# Substitutions in a minibinder against toxin HigB-1

Target, toxin HigB-1 from Pseudomonadota: MAIQSFSCPDTEELFTTGKNARFANIRDVAIRKLTQLDAAPTVVFMKMPPGNDLKFYDGAWHVRIKQQWRLIFKWGDAGPYDVRIDDPH

Starting binder, 89 residues: MSIFERFVRKLEKVRDKDDFYDVMDEFTVEELFELAKEGLRRIKEERDPRIEKLARLFVFLVRALEETGGFEGSEEFNRVKEEFLRIVR

Predicted structure:
Amino acid sequence: MAIQSFSCPDTEELFTTGKNARFANIRDVAIRKLTQLDAAPTVVFMKMPPGNDLKFYDGAWHVRIKQQWRLIFKWGDAGPYDVRIDDPH
Amino acid sequence: MSIFERFVRKLEKVRDKDDFYDVMDEFTVEELFELAKEGLRRIKEERDPRIEKLARLFVFLVRALEETGGFEGSEEFNRVKEEFLRIVR
């Protein structure tokens, strides 16, 4: 289901333009996982591949991108919303 | 080079869980299970000491695959998992 909203302008810029200075080092992986999220029919589809390490905590879903970087989002009736990439460490 | 040899070479460079998750991102869930089965065959049938040294990483792999939910009810998967658990005990 399509991404309904972003809670991070840098994440939105990366997804819509393919570029963002903050995420330059994780760009290709981050775009791949954002594209997967945009296409996922349910949140369970984000369990695969295992490197996504899908977890729910702190009121949001977390998908591993690389090292410390996480794709963070909520899931509503219309699909993923409040999507952001962050380093929670 | 075979898919199994490519996988094993990457496993030999893994130093932590983040490295291993990065390796898993390079393969599909179906490929990862086939690689686990080949790893088990190399240990049990060929007694390959190179692959035996990686047995604990194969345990991590099968547990990660289990967490995806894609193998629920699979007797074949459960047997492969139990065989690896016996090898590392």

The site has a basic face, including target K33 and R64, beside a nonpolar loop patch at M48 and P50. Binder helix 2 presents acidic side chains to the former, while helices 2, 3 and 4 gather around the latter. All structures and outcomes here are computed; none is measured in a laboratory.

Each design is ranked by predicted binding against the baseline, the best design so far. Substitutions always refer to the binder.

## 1. D18M and D19Y

Binder D18 forms a salt bridge and a backbone hydrogen bond with target R64, while D19 has no stable contact. The design ranks far lower and yields no reliable pose. Losing negative charge beside R64 is a plausible cause, though the substitutions are not separated.

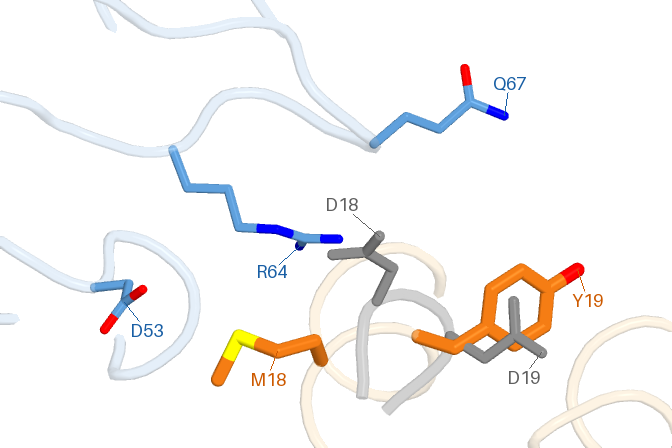
D18M and D19Y near target D53, R64 and Q67, with old side chains gray, new ones orange and target residues blue. Only one of the repeated predictions is pictured each time, with dashes for its possible hydrogen bonds; the description keeps to bonds found in a majority of the models.

## 2. Y21D, D25Y and L32A

Binder Y21 rests on target P50, G51 and R64, D25 pairs with target K33, and L32 lies against P50. This combination ranks far lower, with no dependable placement. It removes a ring, a charge and nonpolar bulk, any of which could matter.

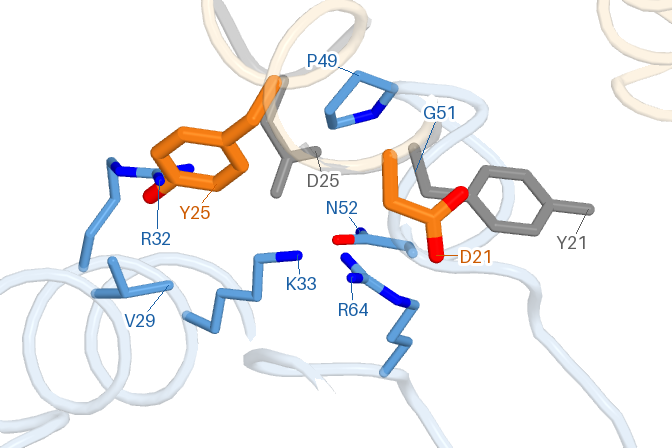
D25Y and Y21D, overlaid on the earlier pose, near target R32, K33, G51 and R64.

## 3. D18E

The aspartate that pairs with target R64 gains one methylene. The design ranks higher and becomes the baseline. E18 forms salt bridges with target R64 and R70 and packs against Q67, probably because the same charge now reaches farther. Binder D19 and D22 also gain hydrogen bonds to Q67, while Y21 loses its contact with P50.

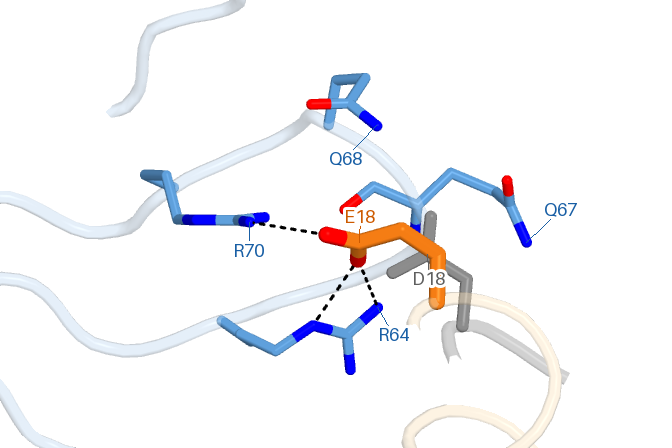
D18E with target R64, Q67, Q68 and R70.

## 4. D22Y

Binder D22 pairs with target R64 and hydrogen-bonds to the side chain and backbone of Q67. With tyrosine here, the design ranks far lower and its pose is uncertain. A bulky neutral ring probably cannot replace a compact carboxylate in this polar network.

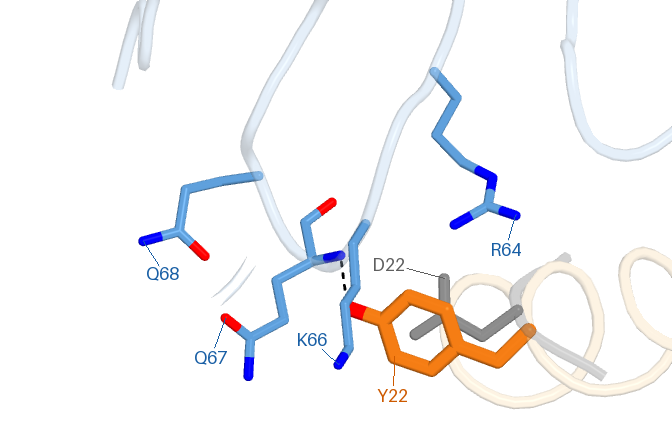
D22Y beside target R64, K66 and Q67.

## 5. E18T and Y21N

Binder E18 bridges target R64 and R70, and Y21 lies against D53 and R64. The pair ranks far lower, without a credible complex. Both replacements are short and neutral, so lost charge, lost ring surface or both may be responsible.

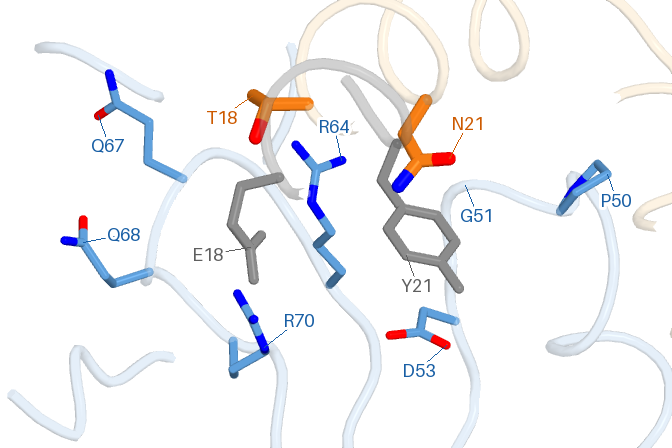
Y21N and E18T near target D53, R64, Q67 and R70.

## 6. D22T, M24L and F27L

Binder D22 engages target R64 and Q67, M24 contacts P50, and F27 grazes P49. The result ranks far lower, and no trustworthy pose emerges. Losing the D22 carboxylate would fit design 4, but either leucine may contribute.

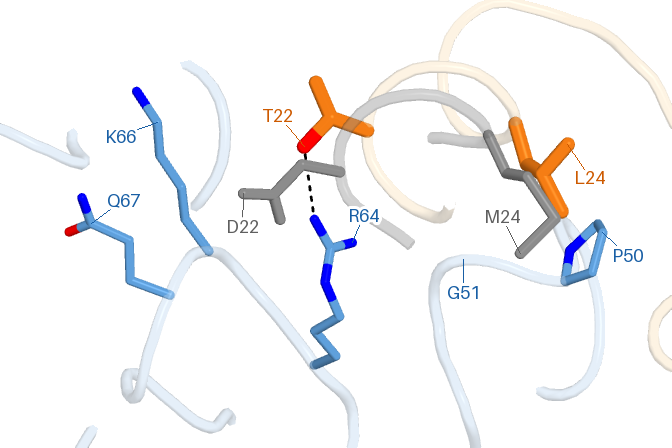
D22T and M24L near target P50, R64 and Q67.

## 7. M24F

Binder M24 sits against target P50. Phenylalanine ranks far lower, leaving the binding mode unresolved. Although both residues are nonpolar, a rigid ring may not fit where the flexible, unbranched methionine does.

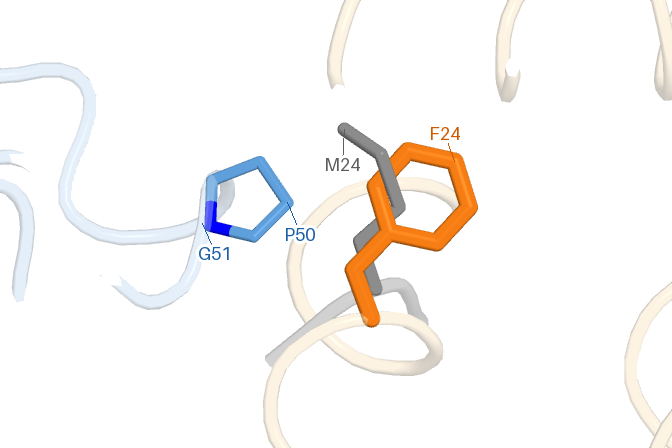
M24F beside target P50 and G51.

## 8. F27L, L65H and E67S

Binder F27, L65 and E67 only brush target P49, P50 and K47, respectively. The design ranks far lower and cannot be placed reliably. Such light contacts do not explain the drop; disturbed packing within the binder is one possibility.

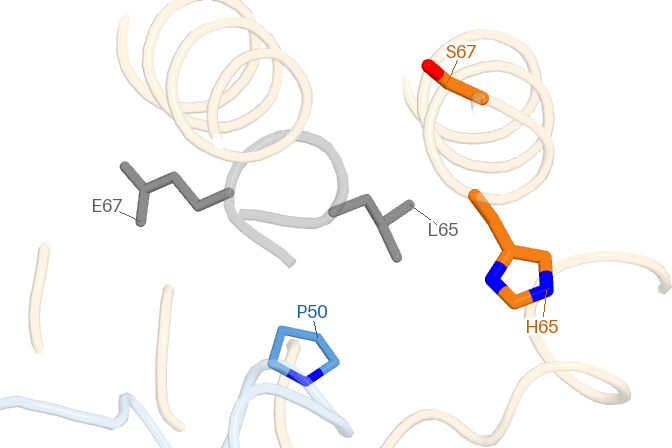
L65H and E67S, overlaid on the earlier pose, near target P50.

## 9. A64M

Binder A64, in helix 4, makes marginal contact with target P50. The methionine variant ranks far lower and has no well-defined pose. There may be room for little more than a methyl group here.

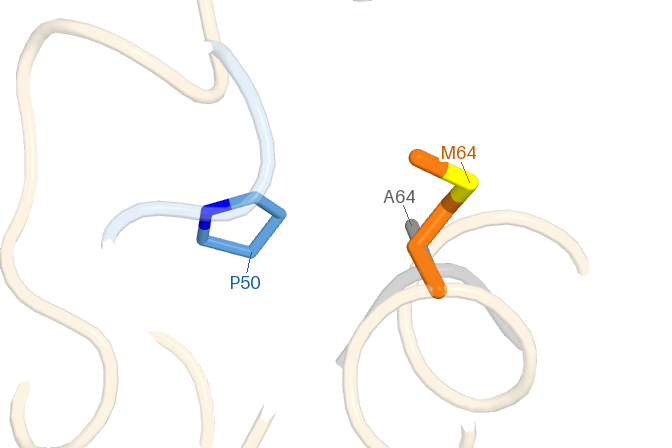
A64M beside target P50.

## 10. E18Q, D25S and L32Y

Binder E18 pairs with target R64 and R70, D25 pairs with target R32 and K33, and L32 contacts P50. Together the substitutions rank far lower, with no convincing placement. Neutralizing both acids probably costs electrostatic attraction, although the larger tyrosine could also crowd P50.

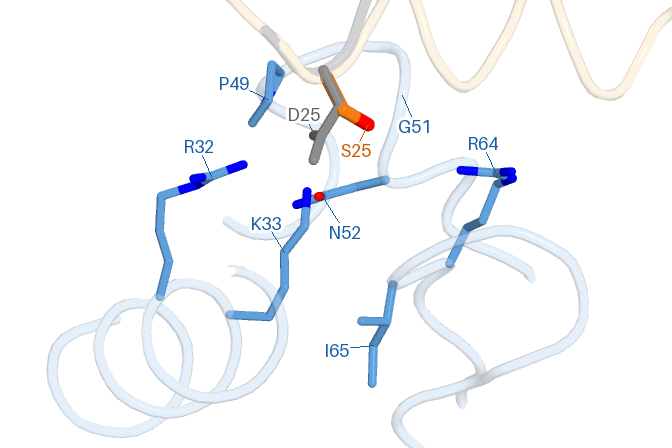
D25S near target R32, K33 and N52.

## 11. E18H

Histidine replaces the glutamate that bridges target R64 and R70 and touches Q67. The design ranks lower. H18 makes a backbone hydrogen bond with R64, hydrogen-bonds to Q68 and the Q67 backbone, and packs against both glutamines. These contacts apparently do not make up for the lost salt bridges.

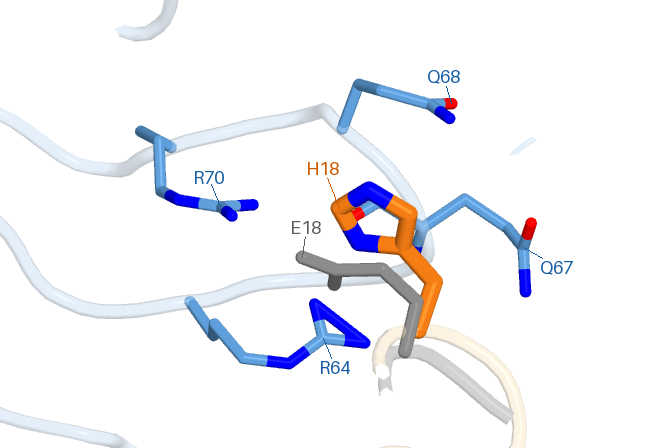
E18H with target R64, Q67, Q68 and R70.

## 12. Y21W

Binder Y21 lies on target D53 and R64. Tryptophan ranks far lower, and the complex is no longer predicted with confidence. The fused rings may be too large for this space.

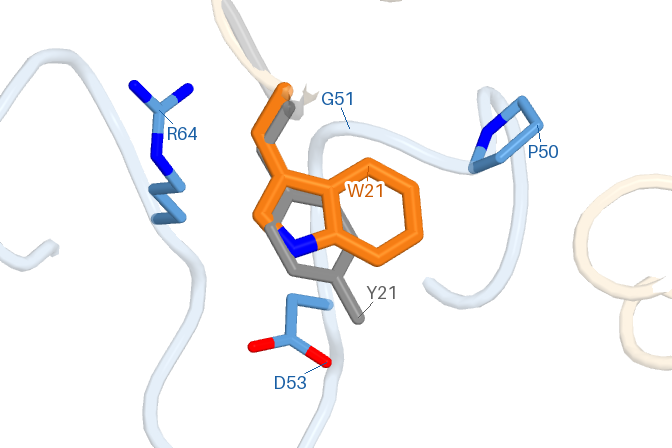
Y21W near target P50, G51, D53 and R64.

## 13. V29T

Binder V29, in helix 3, packs against target M48 and P49. Threonine ranks higher and is carried forward. T29 only skims M48, P49 and P50, so the contacts do not explain the gain. A similarly shaped but more polar residue may suit this edge of the patch.

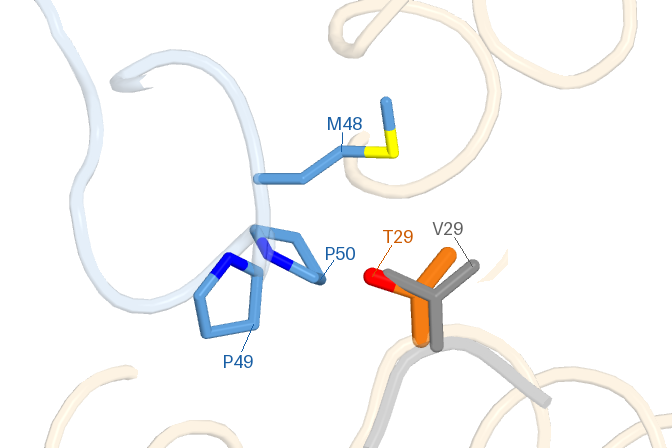
V29T beside target M48, P49 and P50.

## 14. F20A and Y21F

Binder F20 has no persistent target contact, and Y21 now touches target G51, D53 and R64. The pair ranks higher, giving a new baseline. F21 stays on D53 and R64, suggesting that the hydroxyl is dispensable, while A20 remains out of contact.

Elsewhere, binder D22 stops packing on target Q67, M24 stops packing on P50, and E67 no longer lies near the like-charged target D53. Less repulsion may help, but neither substitution can be credited alone.

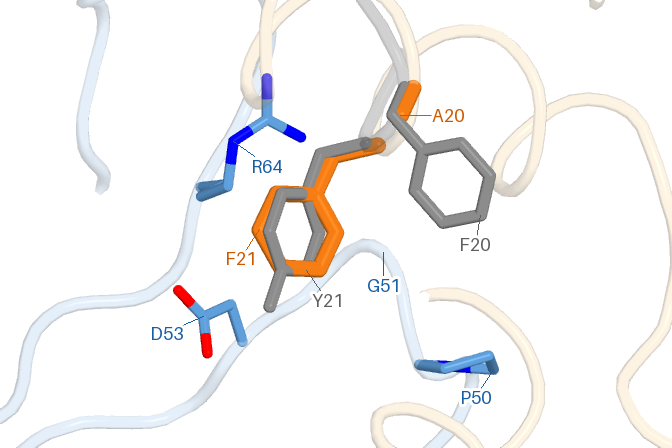
Y21F and F20A near target G51, D53 and R64.

## 15. E67K, G70R and F71Y

Binder E67 and G70 lightly touch target K47 and M48, respectively, and F71 has no lasting contact. The combination ranks higher, and all three substitutions are kept. Binder R70 now packs against target M48, whereas K67 still only grazes K47 and Y71 stays clear. The aliphatic stem of arginine may add useful surface, though its effect is not isolated.

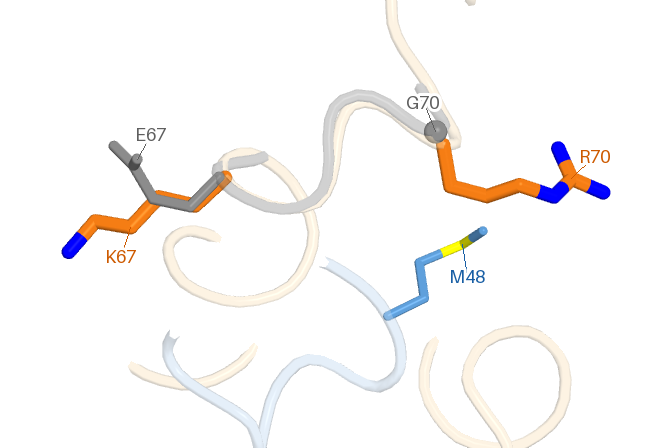
G70R and E67K near target M48.

## 16. T29L

In this baseline, binder T29 packs against target P50. Leucine ranks lower. L29 makes only glancing contact with M48 and P50, although binder F21 gains contact with P50 and D25 gains a salt bridge to R64. The position seems to suit a compact, β-branched side chain better than a longer one.

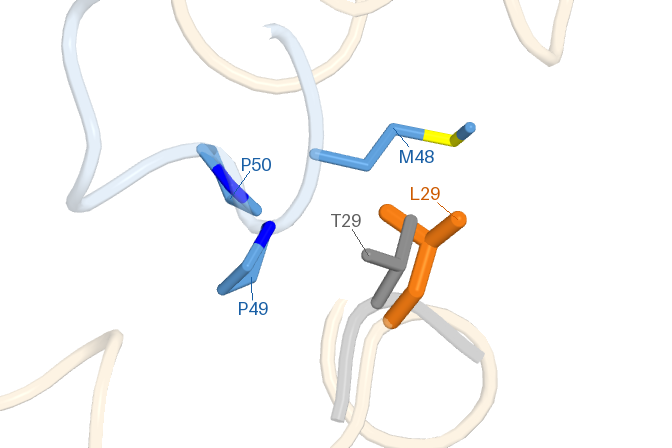
T29L beside target M48, P49 and P50.

## 17. E18G

Binder E18 pairs with target R64 and R70 and packs against Q67 and Q68. With glycine, the design ranks far lower. G18 makes only a backbone hydrogen bond with R64; binder M24 regains P50, and D22 loses its packing on K66. The missing salt bridges are the likely cause, perhaps compounded by glycine's poor helix propensity.

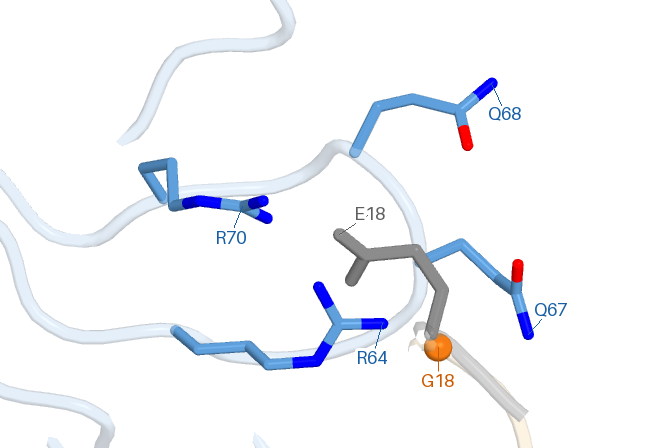
E18G with target R64, Q67, Q68 and R70.

## The final design and what the predictions favor

Design 15 is the best overall, carrying D18E, F20A, Y21F, V29T, E67K, G70R and F71Y. It ranks far higher than the start, with a confidently predicted interface.

Final binder: MSIFERFVRKLEKVRDKEDAFDVMDEFTTEELFELAKEGLRRIKEERDPRIEKLARLFVFLVRALEKTGRYEGSEEFNRVKEEFLRIVR

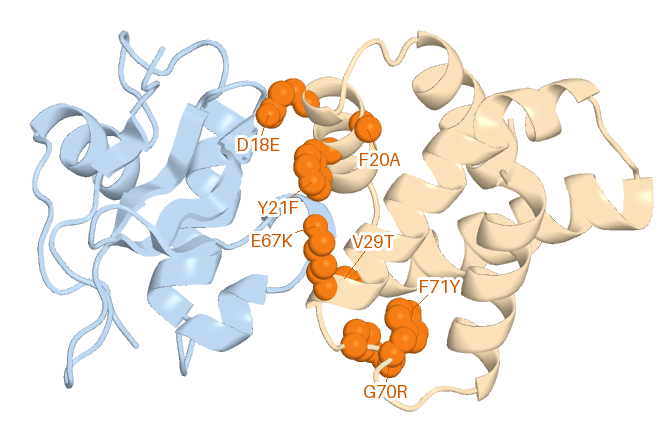
The final complex, with the target pale blue, the binder pale orange and side chains that differ from the start as orange spheres.

The predictions favor an acidic helix 2 against the basic face of HigB-1. Binder position 18 does best as glutamate, which reaches target R64 and R70. Binder D22 engages target R64 and Q67, D19 also hydrogen-bonds to Q67, and D25 pairs with target R32 and K33. Every design that neutralizes one of these acids ranks lower, although only positions 18 and 22 are tested alone. Between them, binder position 21 suits a single aromatic ring against target D53 and R64.

Around target M48 and P50, the predictions favor side chains of modest size: threonine at binder position 29, with L32 and T68 retained and the stem of binder R70 resting on M48. They disfavor added bulk at binder positions 21, 24, 29 and 64, and the exchange of a salt bridge for neutral contacts.